The target is a calcium-binding protein from Rhodobacterales bacteria, or possibly one domain of it.

Target sequence: MYGGAGNDLLRGGLGGSATDILYGGTGEDTLYGGDGADILYGVDGDDTLYMRGQDRVTGGDGEDDFKTDGWYDTNSVLLKTGNDDFATIEDFSSNGNKSDFLIVEVPSNAAGTFTLATVESPVGSGVYDVQLIKDGSETTVVAKVTNGGADLRVGDNLRIVKI

The site spans several strands and their neighbouring loops. It is rich in acidic side chains, with some basic and hydrophobic ones among them. The binder is a nanobody, numbered sequentially along its chain rather than by an antibody scheme.

Starting nanobody: QVQLQESGGGLVQAGGSLRLSCAASGNIFEYFLVGWYRQAPGKERELVAGIFSDDGTKYADSVKGRFTISRDNAKNTVYLQMNSLKPEDTAVYYCAVRELWDRRTGKPKKYWGQGTQVTVSS

Here is the predicted structure of the unmutated complex.
């Protein structure tokens, strides 16, 4: 699936579990992987990539937003438990014209304290887990970053947004 | 659509200071990030400084300690105080707001001002 030039909206996997491959192209694109383990390429431009399930996501050039949601409901109940329900970001950068953001969305009225941490896993691999932590103790991996995770900075380019 | 208008650019000697202002037609502080980008000749635009909706700030490494972003909510205005200016700060400076959500289709991720030239002579 190709957006080409211009600011495109691409939606994969609506109502299905098939793997989709999405290419944003140039411009400011918005990519939704949808259900299934999809492959998202922002390519050039400042793109927004909504990551679901076991998606594999590459932002490309530009300032990209990687978004993940659906972890907690409005009653602060964890909705995704114990599985590889997180996406993998294959290129994260905070340098120059490639200032990416990783955004973890939480319901605005969810009770409790939510924080983020990063853990290199395994140590020395350059691969980082992004952890969403509720009340200082309930820890859930919400994303994995295989390249550029050492550039993650909680409160800077790695943030919780209450929706 | 929000309208953004920059002012305060100009020519300044190295070591000098300028203050940029960005006046908005609406409440820009509900956006995820409002701030300043710059584009030097032959280079891509880069984020210089931004202020998040929760009042957090972000700065490019090249300007930390020299530039300060601030806001006036009552005036829907964001400011960039640029001190200790260097010739490499020469660029067109753009005010921008950045969205996080896509309500359906086709909405721009960023909304840009027209730009204001800053030239730092050596």
């Amino acid at each position: 699936m190709y957006g080409g030039a211009g600011n495109d909206l691409l939606r994969g996997g609506l109502g299905g579990s098939a793997t989709d491959i999405l290419y944003g192209g140039t411009g400011e694109d918005t990519l939704y992987g949808g259900d299934g383990a999809d492959i998202l390429y922002g390519v050039d431009g400042d793109d927004t990539l909504y990551m679901r399930g076991q998606d594999r996501v590459t932002g490309g050039d530009g300032e990209d937003d990687f978004k993940t949601d659906g972890w907690y409901d409005t009653n602060s109940v964890l909705l995704k438990t114990g599985n590889d329900d997180f996406a993998t970001i294959e290129d994260f950068s905070s340098n120059g014209n490639k200032s990416d953001f990783l955004i973890v969305e939480v319901p605005s009225n969810a009770a409790g304290t939510f924080t983020l941490a990063t853990v290199e896993s395994p140590v020395g691999s350059g691969v980082y887990d992004v952890q969403l932590i509720k009340d200082g103790s309930e820890t859930t991996v919400v994303a994995k970053v295989t390249n550029g995770g050492a550039d993650l900075r909680v409160g800077d380019n790695l943030r919780i947004v209450k929706i | 659509q929000v309208q953004l208008q920059e002012s305060g650019g100009g020519l300044v000697q190295a070591g000098g200071s300028l203050r940029l202002s960005c006046a908005a037609s609406g409440n820009i502080f509900e956006y995820f990030l409002v701030g300043w980008y710059r584009q030097a000749p032959g280079k891509e635009r880069e984020l210089v400084a931004g202020i998040f909706s929760d009042d957090g700030t972000k700065y490019a490494d090249s300007v930390k300690g020299r530039f300060t972003i601030s806001r006036d909510n009552a005036k829907n205005t964001v400011y960039l105080q640029m001190n200790s200016l260097k010739p490499e700060d020469t660029a067109v400076y753009y005010c921008a707001v950045r969205e996080l959500w896509d309500r359906r289709t086709g909405k721009p991720k960023k909304y840009w001002g027209q730009g204001t030239q800053v030239t730092v002579s050596s």

Every structure and outcome here is a computed prediction; nothing was assayed. Each step changes the working design, the best nanobody so far, and is compared with it.

## Step 1: positions 32 and 58

F32→Q in CDR1 and K58→R in CDR2 together give weaker predicted binding. F32 lies against the target's F101, I103 and R159, while K58 touches target F101 and forms a salt bridge with D156. The variant cannot be placed reliably, so its contacts are unknown, and neither change can be singled out.

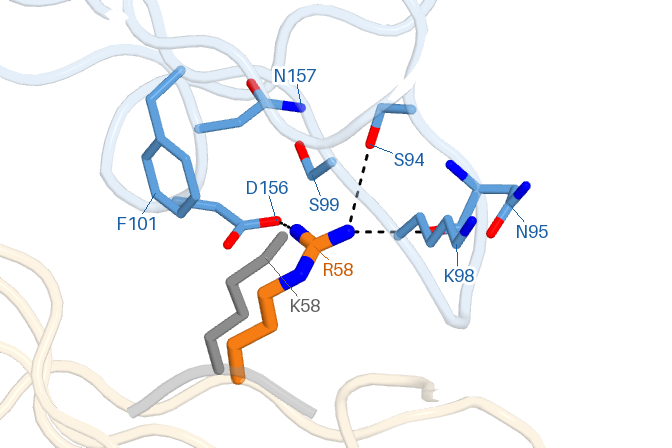
K58→R near target F101 and D156, with the old side chain gray, the new one orange and target residues blue. Dashes in these pictures mark polar contacts in a single prediction; a bond that most other predictions lack is treated as absent in the text.

## Step 2: position 54

With D54→S in CDR2, the nanobody is predicted to bind much more tightly. The aspartate's salt bridge to target R159 gives way to hydrogen bonds from serine to the target's D156 and G155 backbone. Framework L47 also gains contact with target N97 and K98. A small neutral donor probably sits better beside D156 than another negative charge does. S54 joins the working design.

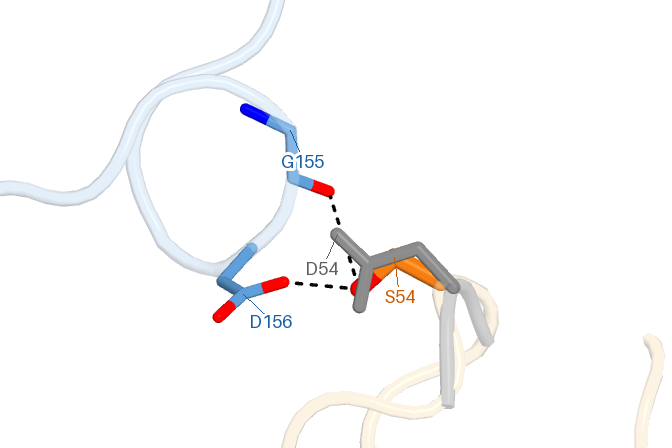
D54→S beside target G155 and D156.

## Step 3: positions 52 and 98

The pair F52→S in CDR2 and R98→T in CDR3 ranks far worse. F52 rests on the target's F101, D156 and N157. R98 forms salt bridges with target E63 and D65 and hydrogen bonds to the backbone of D64 and S99. No dependable pose emerges; the short replacements probably cannot supply that packing or reach.

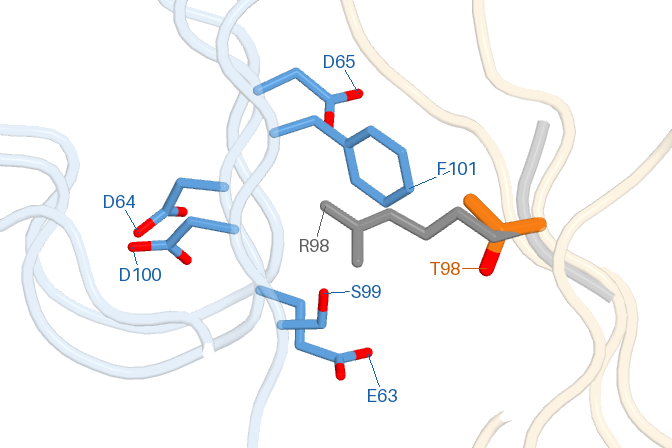
R98→T near target E63, D65 and F101.

## Step 4: positions 54 and 102

Combining S54→D with D102→N in CDR3 makes predicted binding much weaker. D54 recovers its bridge to target R159, but serine's hydrogen bonds and the L47 contacts disappear. D102 only grazes target Y50 and K67, and N102 finds no lasting partner. Given step 2, the reversal at 54 is the likelier cause.

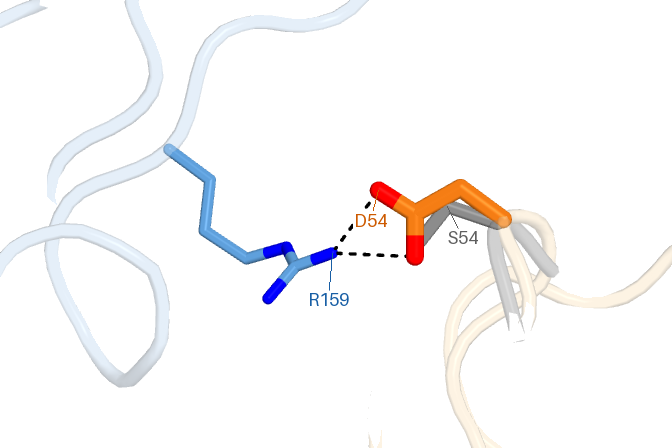
S54→D beside target R159.

## Step 5: position 102

D102→Y alone is expected to give a much weaker binder. The tyrosine trades slight contact with target Y50 and K67 for slight contact with V161. The pose shifts, breaking hydrogen bonds from binder E46 to target N97 and from binder S53 to target R159. The ring may be hard to accommodate, though its own contacts explain little.

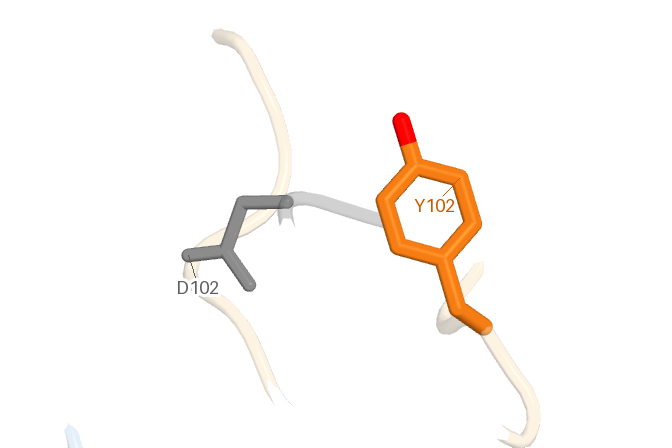
D102→Y, with no target residue close enough to draw.

## Step 6: position 58

K58→E underperforms badly in silico. In the working design, the lysine hydrogen-bonds to the target backbone at S94 and K98 and leans on S99. Glutamate cannot donate those bonds and brings negative charge to an acidic surface, which may be why no convincing pose is found.

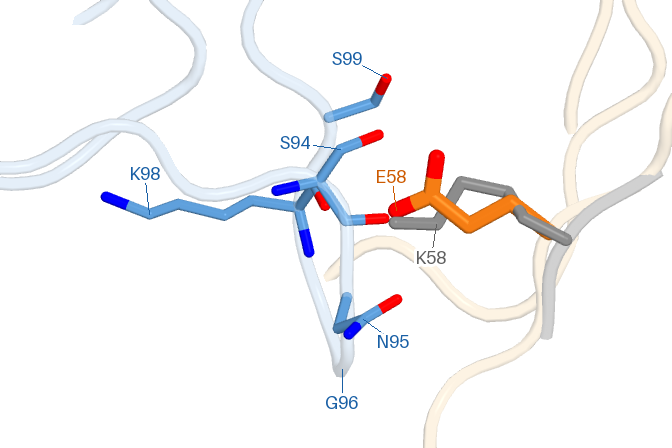
K58→E near target S94, K98 and S99.

## Step 7: position 54

After S54→R, the nanobody ranks far worse. Its placement is too uncertain to show what replaces serine's bonds to target G155 and D156. Arginine may be too long, or repelled by target R159. Both charges have now fared worse here than the small neutral side chain.

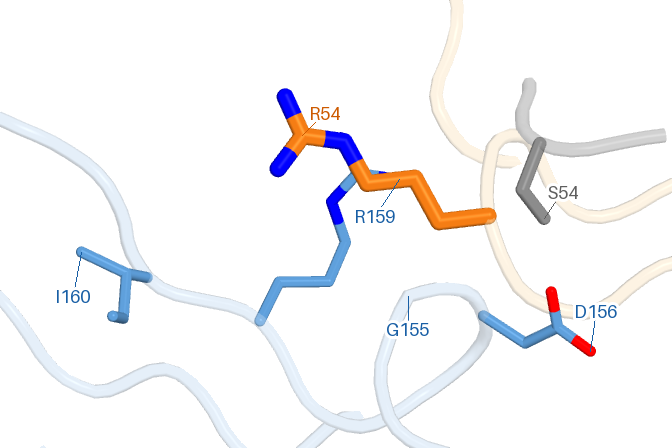
S54→R near target G155, D156 and R159.

## Step 8: positions 33 and 53

L33→F in CDR1 with S53→Y in CDR2 is predicted to bind more weakly. F33 keeps leucine's contact with target F101 and adds S99. However, Y53 loses serine's hydrogen bond to target R159 without finding a substitute, and neighbouring S54 lets go of target G155. The lost bonds may outweigh the added packing, but the changes are not separated.

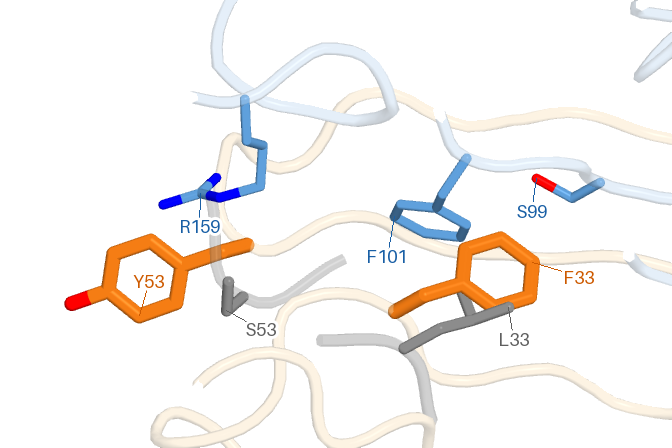
L33→F and S53→Y near target S99, F101 and R159.

## Step 9: position 58

K58→R, this time alone, outperforms the working design in silico. Arginine keeps lysine's contacts with target K98 and S99, gives up the bond to S94, and forms a salt bridge with D151. Framework A60 gains a backbone hydrogen bond to target G96. The longer, forked side chain seems able to serve both loop and aspartate. R58 is carried forward.

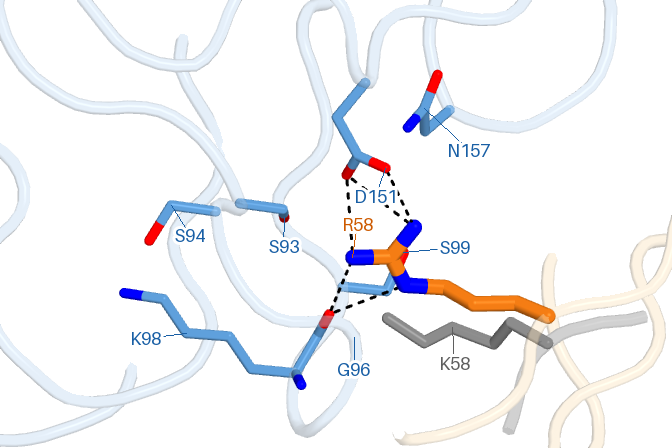
K58→R among target K98, S99 and D151.

## Step 10: positions 103 and 104

Predicted binding is weaker with R103→T and R104→D, both in CDR3. Neither arginine has a steady partner beforehand. T103 hydrogen-bonds to target T30, while D104 merely brushes L9, R11, T30 and Y32. Binder A60 loses its packing on target N97. Removing positive charge near an acidic target could cost something, but the local contacts give no clear reason.

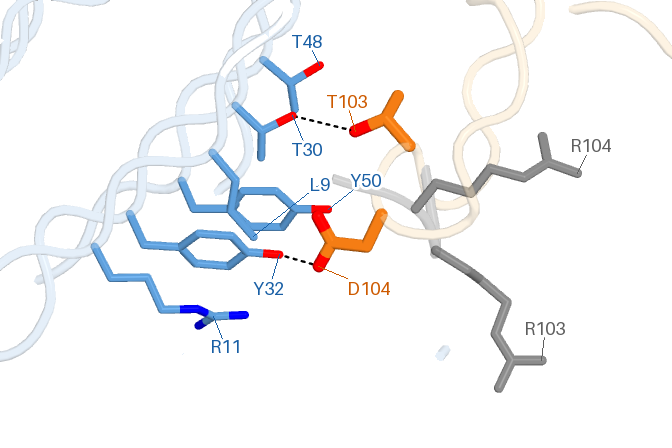
R103→T and R104→D near target R11, T30 and Y32.

## Step 11: position 103

R103→T by itself also ranks worse. Where arginine has no stable contact, threonine just skims target Y50. Farther away, binder R58 loses its bridge to target D151, and binder A60 its packing on target N97. On this background, the threonine seems to offer little in return.

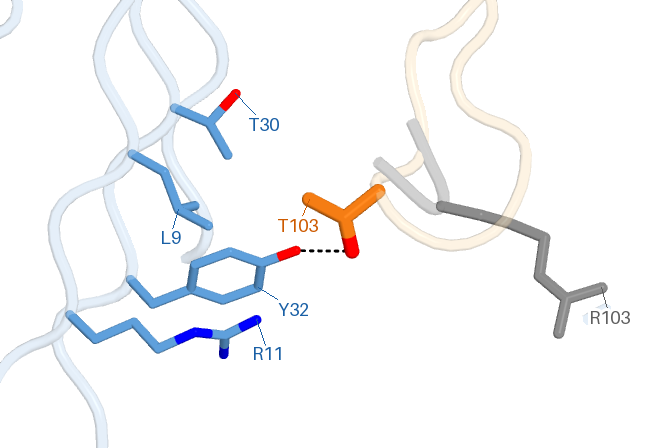
R103→T near target L9, R11, T30 and Y32.

## Step 12: positions 54 and 102

S54→D and D102→N, now alongside R58, are expected to make a far weaker binder. D54 again exchanges serine's bonds for the bridge to target R159, and binder L47 again loses its packing on target N97 and K98. Position 102 makes only glancing contacts either way. A new bridge from R58 to target D156 does not compensate.

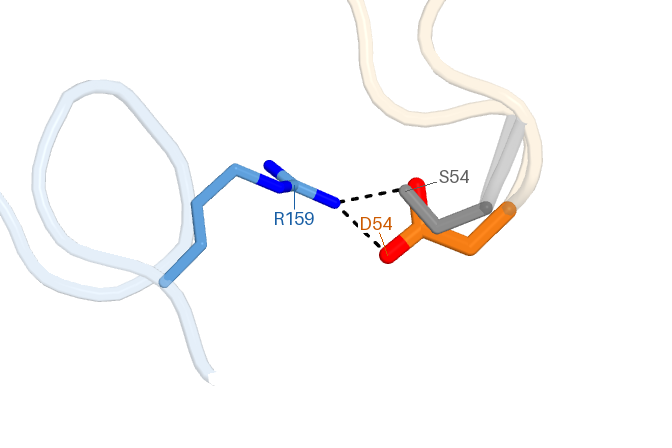
S54→D next to target R159.

## Step 13: positions 98 and 105

R98→F with T105→I, both in CDR3, ranks much worse. The variant has no trustworthy pose. T105 holds no steady contact to begin with, whereas R98 bridges target E63 and D65, which phenylalanine cannot do. As in step 3, losing the arginine is a plausible cause, though it is not isolated.

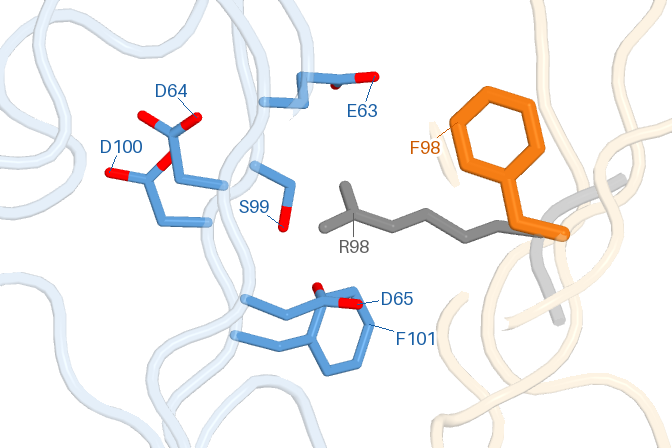
R98→F near target E63, D65 and F101.

## Step 14: positions 32 and 103

With F32→Q and R103→T together, predicted binding is stronger. Q32 stays against target F101 and replaces packing on R159 with a hydrogen bond. Unlike the unanchored arginine, T103 packs against target N7 and hydrogen-bonds to T30 and the backbone of D8 and E28. Binder D102 gains packing on target T30 and T48, and binder R104 bonds to target Y32.

Since T103 alone ranks worse, Q32 makes the difference on this background, perhaps by letting CDR3 settle. Whether Q32 would help without T103 is unknown. Both enter the working design.

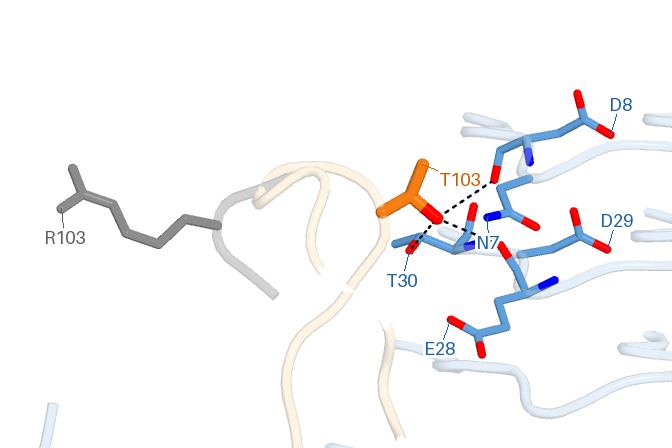
R103→T among target N7, D8, E28 and T30.

## Step 15: position 58

The reversal R58→K is predicted to bind more weakly. Lysine keeps the bond to the target's K98 backbone and touches G96, but loses S99 and the bridge to D151. Binder D102 and T103 also lose packing. This agrees with step 9: arginine's reach appears to matter beyond its charge.

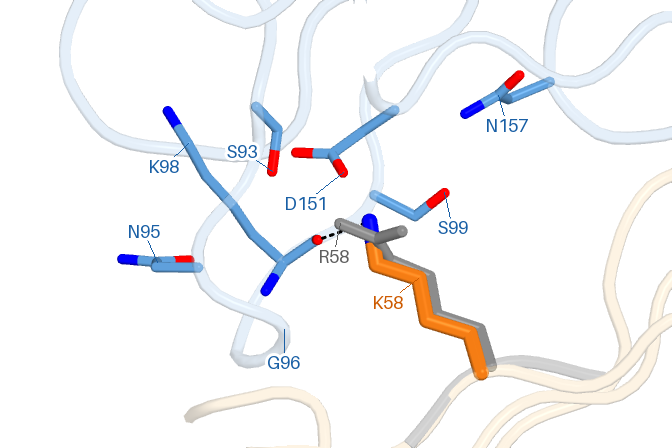
R58→K near target G96, K98 and D151.

## Step 16: positions 52 and 109

F52→V with K109→A in CDR3 underperforms by a wide margin in silico. F52 covers target F101, D156 and N157, while K109 contacts target E28, D46 and T48 and pairs with D65. The pose becomes unreliable. Shrinking both side chains probably removes two anchors, whose separate importance remains unknown.

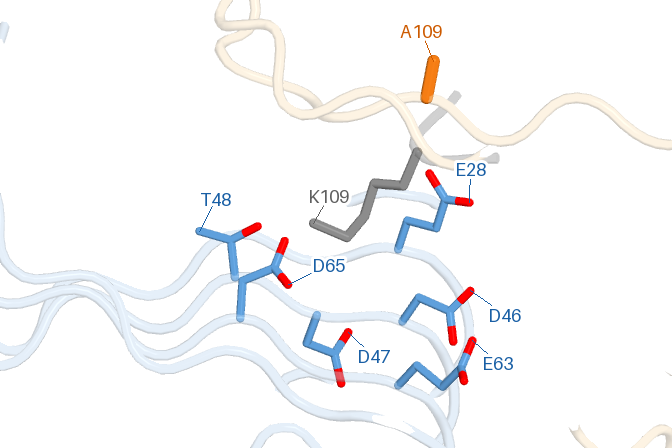
K109→A near target E28, D46, T48 and D65.

## Step 17: position 56

G56→F in CDR2 is expected to be a much weaker binder. Glycine hardly meets target D156, whereas phenylalanine packs on R153. Although binder Q32 gains contacts, S53 loses its bond to target R159, S54 its bond to G155, and R58 its packing on S99. The ring probably disturbs the fit of CDR2.

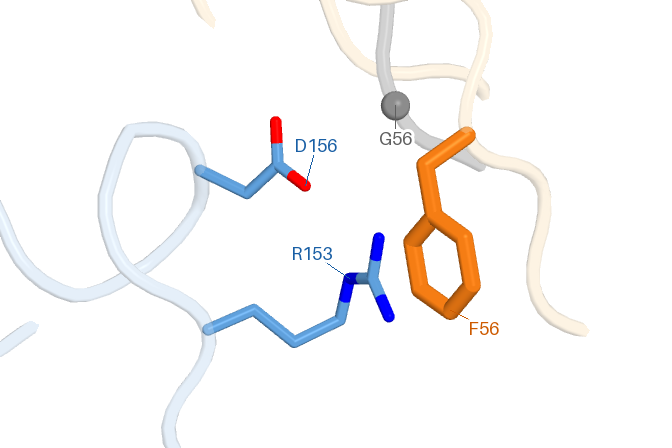
G56→F beside target R153 and D156.

## Step 18: positions 102 and 110

D102→L and K110→R, both in CDR3, give weaker predicted binding. Leucine loses aspartate's packing on target T30 and T48 and its hydrogen bond to Y50. R110 keeps lysine's bridges to target D46 and E63 and adds a bond to the E63 backbone. The pose shifts, and binder Q32 releases target R159. The losses at 102 look the likelier cause, but neither change is tested alone.

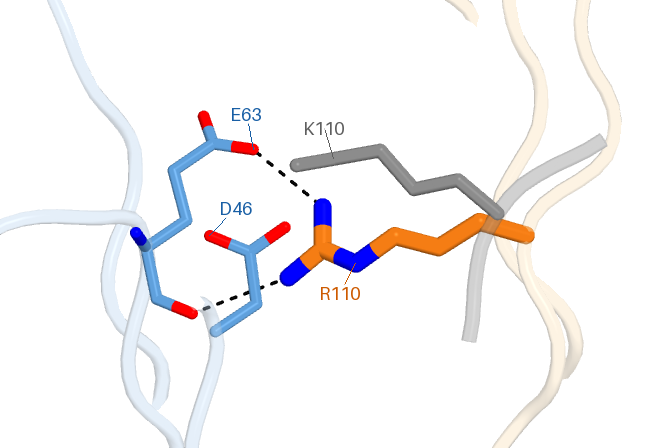
K110→R beside target D46 and E63.

## What the predictions favor

The best design is the one from step 14, carrying F32→Q, D54→S, K58→R and R103→T. It ranks far better than the start, and its interface is modelled with confidence.

Final nanobody: QVQLQESGGGLVQAGGSLRLSCAASGNIFEYQLVGWYRQAPGKERELVAGIFSSDGTRYADSVKGRFTISRDNAKNTVYLQMNSLKPEDTAVYYCAVRELWDTRTGKPKKYWGQGTQVTVSS

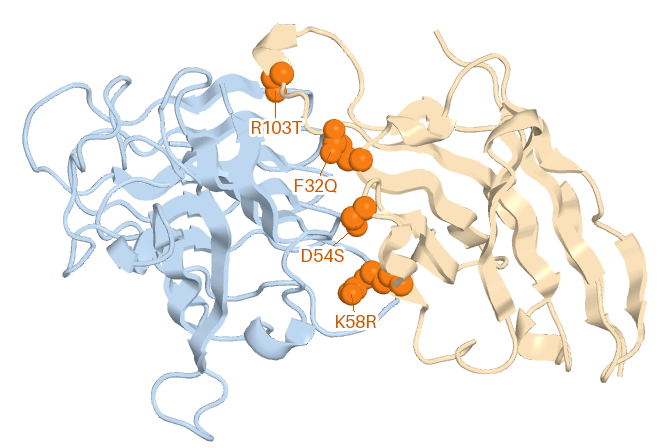
The final complex, with the target pale blue, the binder pale orange and side chains that differ from the start as orange spheres.

The predictions favor positive side chains facing the target's acidic cluster of D46, E63 and D65, supplied by binder R98, K109 and K110. They also favor packing around target F101, notably from binder F52, L33 and L100. Support for these positions comes from contacts and paired changes rather than individual tests.

The clearest preferences lie in CDR2: small neutral serine at 54, bonding to target G155 and D156, and arginine at 58, reaching the target's K98 backbone and D151. Binder Q32 and S53 offer target R159 neutral hydrogen-bond partners, while framework E46, L47 and A60 meet the target loop around N97. In CDR3, polar D102 and T103 suit the surface around target T30, although T103 is favored only in company with Q32.

The predictions argue against aspartate or arginine at 54, glutamate at 58, and bulky rings at 56 or 102. They also discourage combinations that shrink F52 or remove the charge of R98 or K109. A new contact is best judged by what happens to the rest of the interface.